# Fitting a nanobody to a DksA/TraR zinc finger protein

The surface this nanobody covers is mostly helical, with a short loop running through it. Leucines, isoleucines and a tryptophan offer nonpolar contact, while arginines, lysines and acidic residues lie around them. It belongs to a bacterial DksA/TraR C4-type zinc finger domain-containing protein.

Target sequence: MKSINKKRERLAQECRDRLLALKSELINRVREQKKAFSTRPQLTGDEADQTFSIIEEQNLLISQERTQKLLLEIDGALERIVRGTFGICEETEEFIEADRLRLIPWTRLSIEGAEIRDARKKFYAK

Starting nanobody: QVQLVESGGGLVQAGGSLRLSCAASGSISNAEAIGWYRQAPGKQRELVAAIYYVGYILYADSVKGRFTLSRDNAKNTVYLQMNSLKPEDTAVYYCNVWIGGEYWGQGTQVTVSS

Co-folded model of the target and the binder:
């Protein structure tokens, strides 16, 4: 029991470091996307060039929204580490798989919990 | 809502190769994470490989160097190239996408005979 708690504490520290690194990379990505968008050649002339530019802008906005959502998930996971609730599945109340946390450290759900939520979403989809 | 359909599973001899495909019903170009999980008989489903939004790819230790995850955003498809297959890779392989929530496919069977 004591060695299991120590392993969970070490896992939480590993995940904290990864979450901070991911957060830094996401912030840098947003900065680089804005720089690339603002320095892209301004297209004039035919309608196809104008349509391409509109599509690029829409893709940037979608990408930024996804990044903001992931940043919120990362901050939530960091808060759970501070509170001592990190790595506990919100659906099943059991520990989240260690390998899953190493790869998706922002997750609130074990694989089983994610399956339950997915089934619930499909059942109640409107 | 995103629908995911896996294909490419089958029976293969140890040391062989398979390429799994996961076709999505909509755009996955901005998914927060895309990956593959597997579930062997009598075991819980485990993560195999994932691509994060920033392009970072992680592999489970058991598959590093043998499996390669890739994607084709134009076809809304993600691939798992599986080389040097071992009997312990036998499992149902599931596509998983994190895009405003987590979505699963129905799975494709991979069987590796000795």
């Amino acid at each position: 029991m004591k060695s299991i708690n120590k392993k969970r504490e070490r896992l939480a520290q590993e995940c904290r470091d990864r979450l901070l690194a991911l957060k830094s990379e996401l912030i840098n990505r947003v900065r680089e996307q804005k720089k690339a968008f603002s320095t892209r050649p301004q297209l004039t002339g035919d309608e196809a060039d104008q349509t391409f530019s509109i599509i690029e802008e829409q893709n940037l906005l979608i990408s930024q929204e996804r990044t903001q959502k992931l940043l919120l998930e990362i901050d939530g996971a960091l808060e759970r580490i501070v509170r001592g609730t990190f790595g506990i599945c919100e659906e099943t109340e059991e520990f989240i798989e260690a390998d899953r946390l190493r790869l998706i450290p922002w997750t609130r759900l074990s694989i089983e919990g994610a399956e339950i939520r997915d089934a619930r979403k499909k059942f109640y989809a409107k | 809502q995103v629908q995911l359909v896996e294909s490419g599973g089958g029976l293969v001899q140890a040391g062989g190769s398979l390429r799994l495909s996961c076709a999505a019903s909509g755009s996955i170009s901005n998914a927060e994470a895309i990956g593959w999980y597997r579930q062997a008989p009598g075991k819980q489903r485990e993560l195999v490989a994932a691509i994060y939004y920033v392009g970072y790819i992680l592999y489970a230790d058991s598959v590093k160097g043998r499996f390669t995850l890739s994607r084709d955003n134009a076809k809304n498809t993600v691939y798992l190239q599986m080389n040097s297959l071992k009997p312990e890779d036998t499992a149902v392989y599931y596509c998983n996408v994190w895009i405003g929530g987590e979505y699963w496919g129905q799975g494709t069977q991979v069987t590796v005979s000795s």

Residues are numbered sequentially along each chain, without an antibody numbering scheme. Every structure and every verdict on binding here is computed, not measured. Each step alters the parent sequence, meaning the best design so far, and is compared with it.

## 1. A33→I

The binder's A33, in CDR1, rests against target W106. What does a larger, branched side chain do here?

The modelled interface improves, and I33 joins the parent sequence. It reaches target L103 and I104 as well as W106, probably filling nonpolar space that alanine leaves open. The gain comes despite lost hydrogen bonds from binder Y52 and Y53.

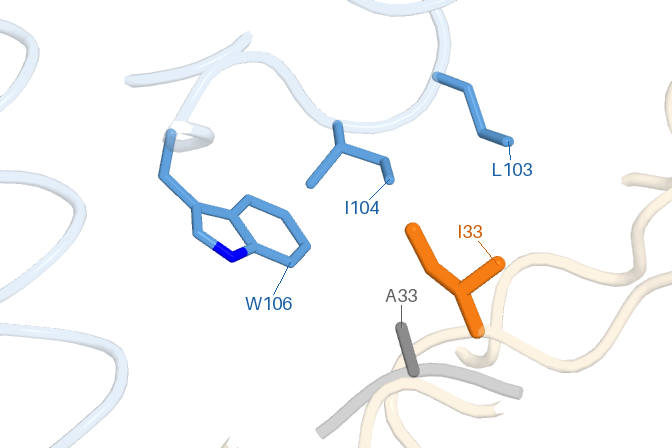
A33→I beside target L103, I104 and W106, with the old side chain gray, the new one orange and target residues blue. These views use one predicted model apiece and draw its polar contacts as dashes; some don't hold up in repeat predictions, and the text doesn't count them.

## 2. Y52→L and E102→N

Binder Y52, in CDR2, grazes target L22, L103 and W106. Binder E102, in CDR3, forms a salt bridge with target R100 and a backbone hydrogen bond to target K121. How do leucine and asparagine compare?

The predicted effect is strongly negative, and the model cannot place the binder with confidence. Neutral asparagine cannot form the salt bridge, but either change could be responsible.

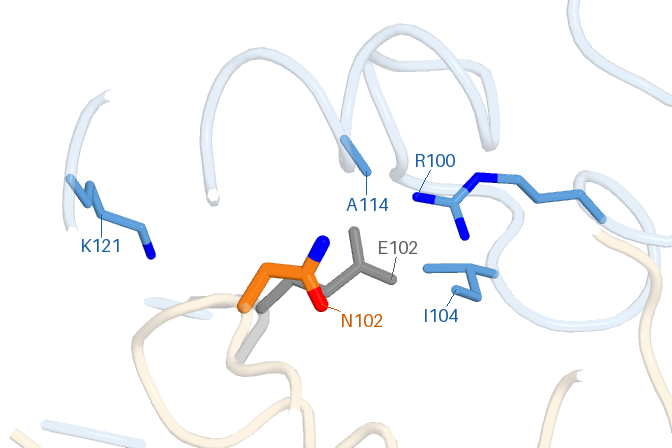
E102→N laid onto the parent's pose, with target R100, I104, A114 and K121.

## 3. Y53→L and G100→Y

In CDR2, binder Y53 lies against target L22 and R29. In CDR3, binder G100 only brushes target K69. What happens when one loop loses a ring and the other gains one?

The calculation disfavors the pair. The new Y100 presses against K69, while L53 keeps just a faint contact with R29. The lost packing may outweigh the gain, or the loop may need glycine's flexibility.

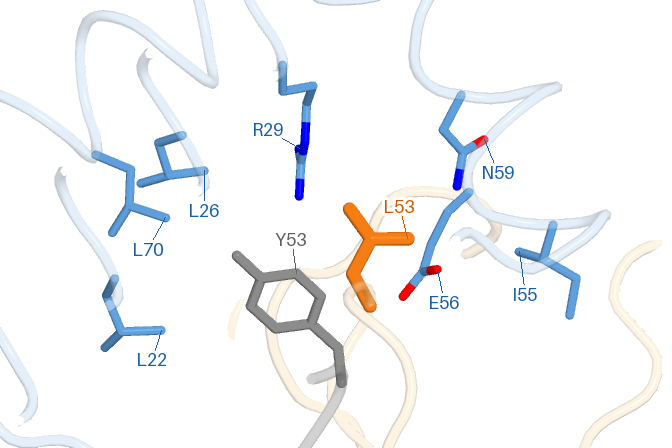
Y53→L with target L22, L26 and R29.

## 4. Y52→I and W98→R

Binder Y52 has its light contacts with target L22, L103 and W106, and CDR3's W98 sits against target I104 and W106. How does the interface respond to replacing both aromatics?

This variant is much less likely to bind, by the model, and has no reliable pose. Arginine puts a charge where a broad ring meets nonpolar groups, a plausible cost, though I52 may contribute too.

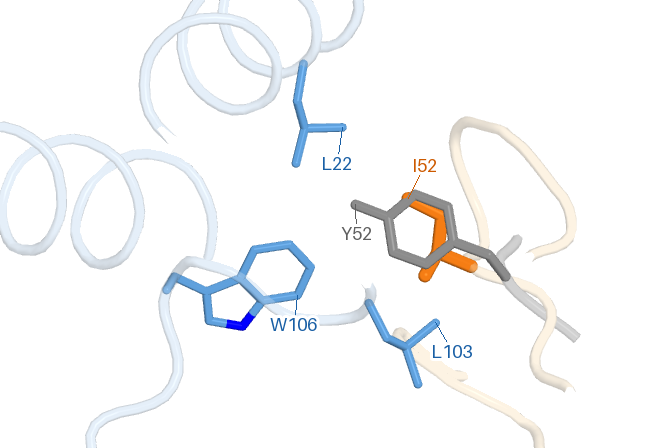
Y52→I with target L22, L103 and W106.

## 5. Y52→F and L58→V

Binder Y52 and L58, both in CDR2, touch target L103 lightly. What follows from removing the tyrosine's hydroxyl and shortening the leucine?

The modelled interface deteriorates. F52 actually sits more firmly on target L103 and W106, and V58 still grazes L103. Elsewhere, binder E32 loses target W106 and binder Y53 loses target L22. Position 52 may prefer a polar tip, but the two changes cannot be separated.

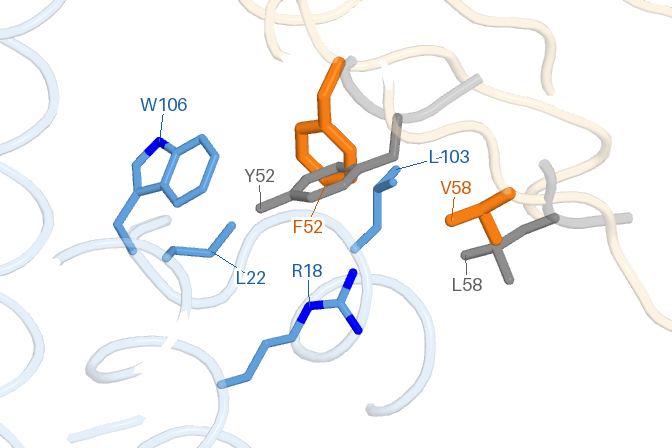
Y52→F and L58→V with target R18, L22, L103 and W106.

## 6. E32→K

The binder's E32, in CDR1, leans on target L70 and W106. What does reversing its charge do?

The change is predicted to be very harmful, leaving no dependable pose. Both side chains have methylene groups available for packing, so charge is the likelier cause. Lysine may be repelled by the nearby target R66.

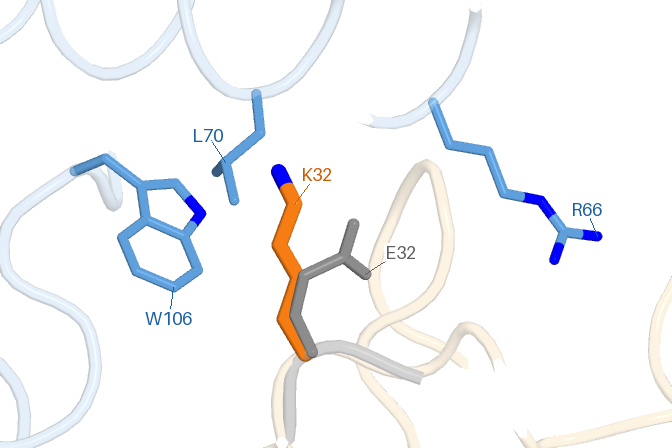
E32→K laid onto the parent's pose, with target R66, L70 and W106.

## 7. E102→D

Binder E102 pairs with target R100, and its backbone bonds to target K121. How does the same charge fare on a shorter side chain?

The predicted effect is negative. D102 keeps the salt bridge and touches target A114, but the K121 bond disappears, as do the contacts of binder E32 with target W106 and binder Y53 with target L22. A shorter reach to R100 may shift the whole binder.

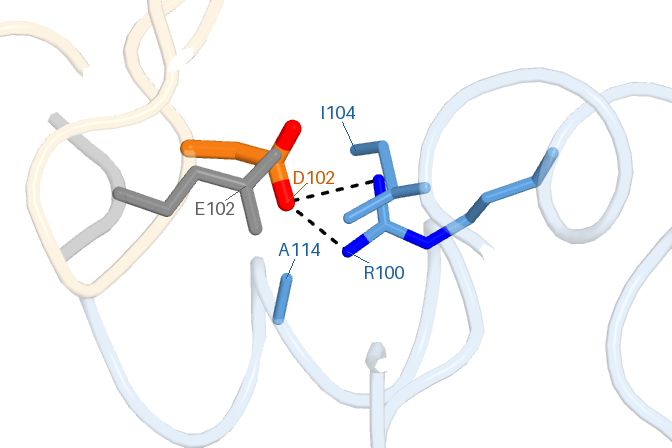
E102→D with target R100, I104 and A114.

## 8. W98→R and I99→D

These CDR3 neighbors contact different parts of the target: W98 meets I104 and W106, and I99 meets R66. What if both become charged?

The calculation strongly disfavors the result and finds no convincing pose. Aspartate could in principle pair with R66, but nothing shows that it does. Both variants carrying W98→R fare very poorly, which casts suspicion on that change without isolating it.

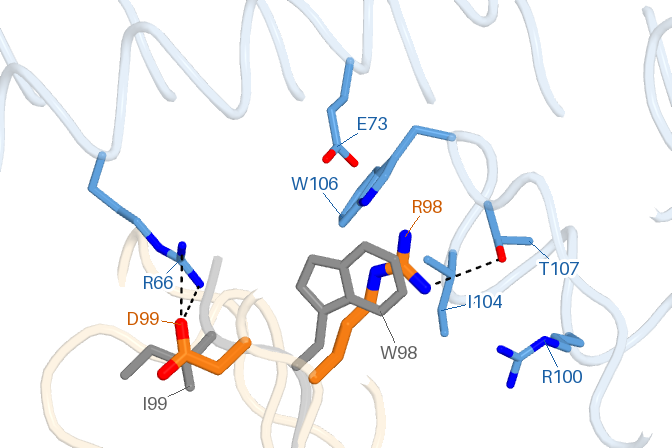
W98→R and I99→D with target R66, E73, I104 and W106.

## 9. Y52→L and I99→V

Binder Y52 skims target L22, L103 and W106, while binder I99 rests on target R66. How do two smaller nonpolar residues fare?

The binder is less likely to bind, by the model, and its placement is uncertain. The drop is milder than in step 2, where L52 accompanies the loss of binder E102.

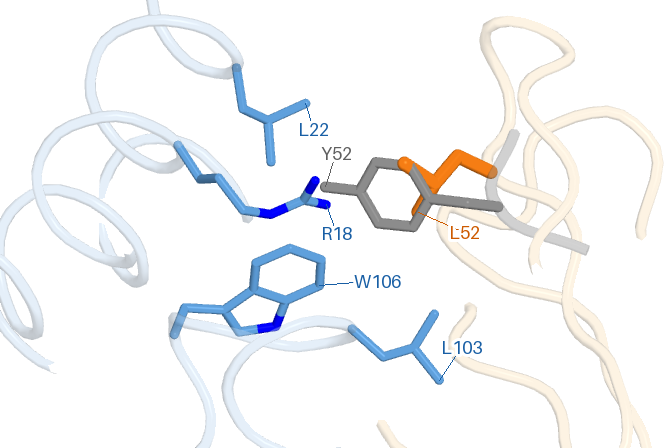
Y52→L with target R18, L22, L103 and W106.

## 10. I99→V

Binder I99, against target R66, now loses a carbon with nothing else altered. What does that do alone?

It is predicted to be harmless but no help, so the parent sequence stays. V99 only brushes R66, suggesting that close packing here matters little. This points to Y52→L as the main cost in step 9.

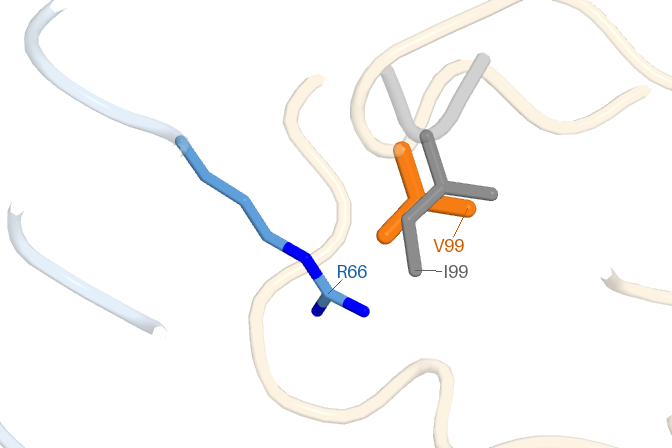
I99→V with target R66.

## 11. G100→P and E102→S

Binder G100 lightly touches target K69, and binder E102 holds target R100 and K121. What do a rigid proline and a small serine make of CDR3?

The modelled interface deteriorates sharply, with no trustworthy pose. Serine gives up the charge pairing and proline restricts the backbone, so either could upset the loop.

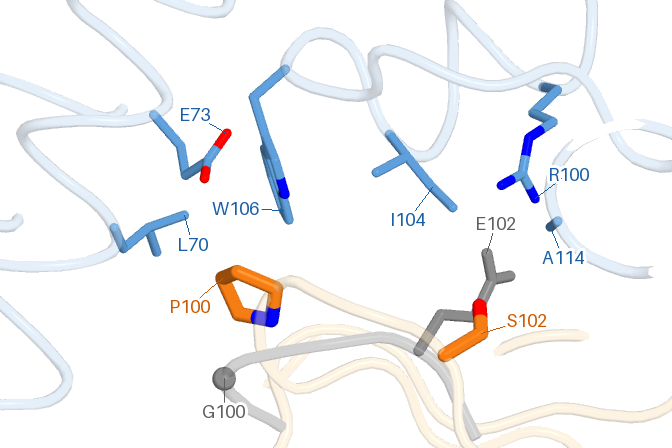
G100→P and E102→S laid onto the parent's pose, with target L70, E73, R100 and W106.

## 12. Y53→V and Y56→D

In CDR2, binder Y53 contacts target L22 and R29, and binder Y56 just reaches target R18. What is the effect of replacing both rings?

The predicted effect is about neutral, and neither change is kept. V53 grazes R29, and D56 finds no lasting partner. Neither tyrosine seems essential in this setting, which makes G100→Y a stronger suspect in step 3.

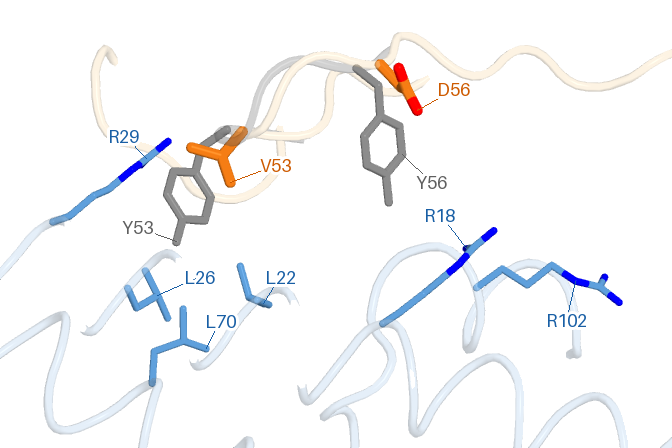
Y53→V and Y56→D with target R18, L22, L26 and R29.

## 13. E32→Y and Y52→E

Binder E32 lies on target L70 and W106, and binder Y52 sits loosely by target L22, L103 and W106. What happens when acid and ring trade places?

The modelled interface improves greatly, and both changes enter the parent sequence. Y32 packs against target L26, L70 and W106 and hydrogen bonds to T67, including its backbone. E52 forms a salt bridge with target R18, and binder W98 moves from target I104 to L70 and E73.

Each residue seems better matched to its surroundings, although the credit cannot be divided. A polar partner for R18 is also something that leucine, isoleucine and phenylalanine at 52 cannot supply.

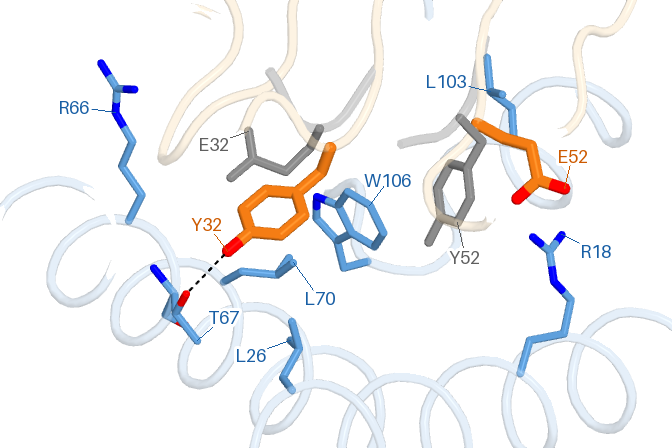
E32→Y and Y52→E with target R18, L26, T67, L70 and W106.

## 14. E102→A

In the new parent sequence, binder E102 still pairs with target R100 and bonds through its backbone to target K121. What does trimming it to alanine do?

The design becomes far less likely to bind, by the model, and loses any clear pose. This single change isolates the glutamate's importance. Together with the asparagine, serine and aspartate variants, it suggests that both charge and length matter.

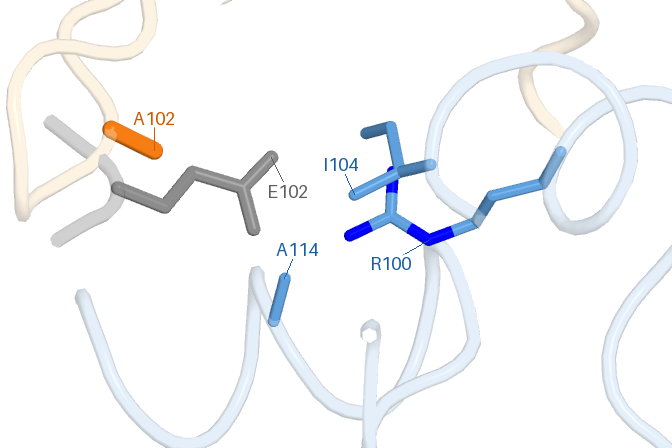
E102→A with target R100, I104 and A114.

## 15. L58→R

Binder L58 makes slight contact with target L103. How is a long, positive side chain received here?

The calculation shows no real preference, and leucine stays. R58 comes close to the like-charged target R18, while binder E52 gains contact with L103. Arginine's flexibility may soften the repulsion.

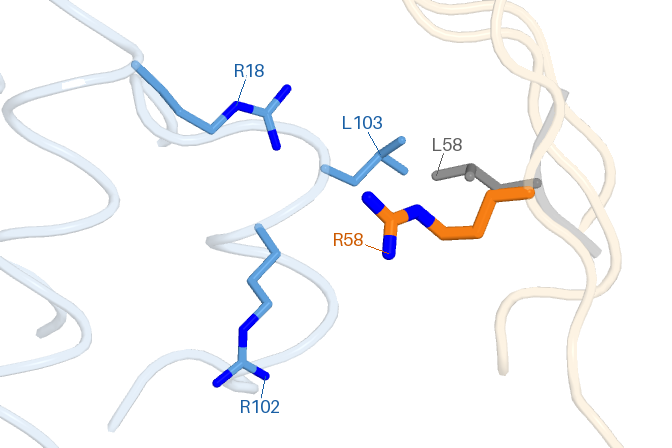
L58→R with target R18, R102 and L103.

## 16. Y32→F and Y53→W

Binder Y32 packs against target L26, L70 and W106 and hydrogen bonds to T67. Binder Y53 now lies along target L22, E25, L26 and R29, with a hydrogen bond to R29. What comes of exchanging both for other aromatics?

The pair is predicted to be helpful and is carried forward. F32 contacts target R66, T67, L70 and W106, while W53 bridges target L22, P105 and W106. Binder N30 gains a hydrogen bond to R66. Better nonpolar packing around W106 may outweigh the lost hydroxyl bonds, though neither change is tested alone.

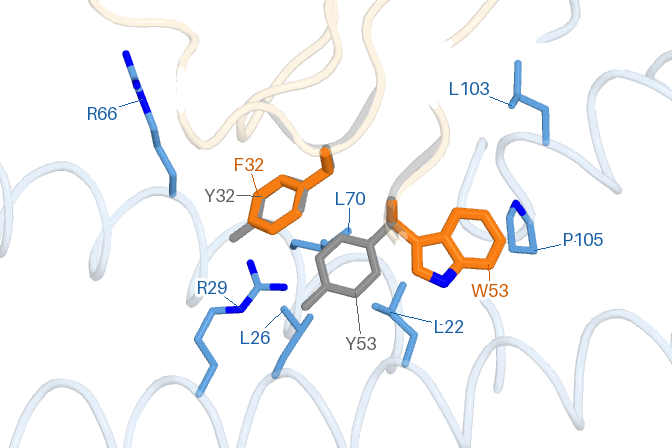
Y32→F and Y53→W with target L22, L26, R66, L70 and P105.

## 17. F32→Y and I33→A

Binder F32 touches target R66, T67, L70 and W106, and binder I33 touches target L103 and W106. What happens when both return to earlier residues?

The modelled interface holds about level, so the parent sequence is retained. Y32 meets L26, L70 and W106, and A33 keeps only L103. Binder Y37, L47 and L58 gain contacts while several hydrogen bonds elsewhere vanish. Isoleucine's early advantage may depend on its neighbors, or the two changes may offset each other.

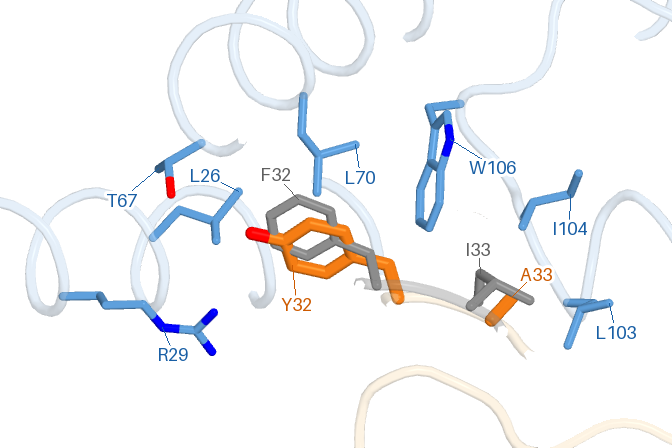
F32→Y and I33→A with target L26, L70, L103 and W106.

## 18. L58→R

Binder L58 still only skims target L103. How does arginine fare now that F32 and W53 are present?

Again the predicted effect is negligible, and the change is not adopted. R58 brushes target R102 and L103, and binder E52 picks up L103. The position appears peripheral.

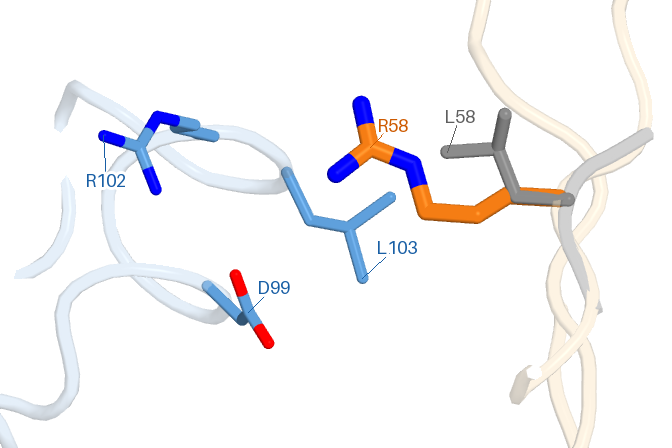
L58→R with target D99, R102 and L103.

## The resulting design

The best design comes from step 16 and carries E32→F, A33→I, Y52→E and Y53→W. The calculation strongly favors it over the start and is confident of its interface.

Final nanobody: QVQLVESGGGLVQAGGSLRLSCAASGSISNAFIIGWYRQAPGKQRELVAAIEWVGYILYADSVKGRFTLSRDNAKNTVYLQMNSLKPEDTAVYYCNVWIGGEYWGQGTQVTVSS

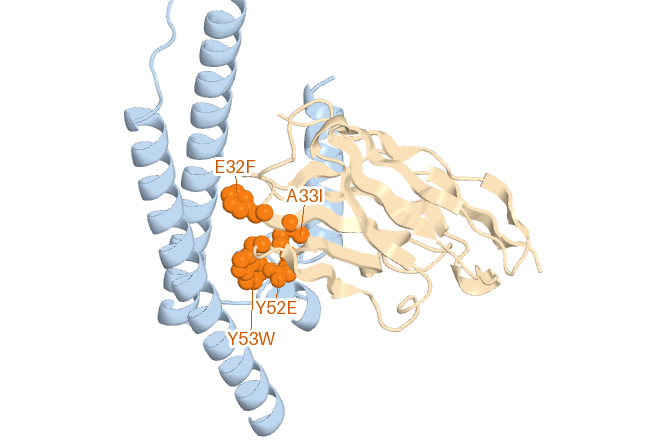
The whole final complex, with the target pale blue, the binder pale orange and side chains that differ from the start as orange spheres.

## What the target wants

The predictions favor a nonpolar cluster around target W106, L70 and L103. The binder supplies it with phenylalanine or tyrosine at 32 and tryptophans at 53 and 98. Isoleucine at 33 helps early, though it may later be dispensable.

The clearest predicted requirement is glutamate at binder 102, paired with target R100. Glutamate at 52 belongs to the largest gain, but its bridge to target R18 is not among the final design's steady contacts. Binder S27 and N30 add hydrogen bonds to target R66. In the framework, binder R45 pairs with target E115, and Y37, L47 and W104 add packing, though none of these is varied.

The calculations argue against lysine at binder 32 and against shortening or neutralizing E102. Less directly, because they come in paired changes, they disfavor purely nonpolar residues at 52, arginine at 98, and tyrosine or proline at 100. Arginine at 58 and valine at 99 are predicted to be tolerated, with nothing gained.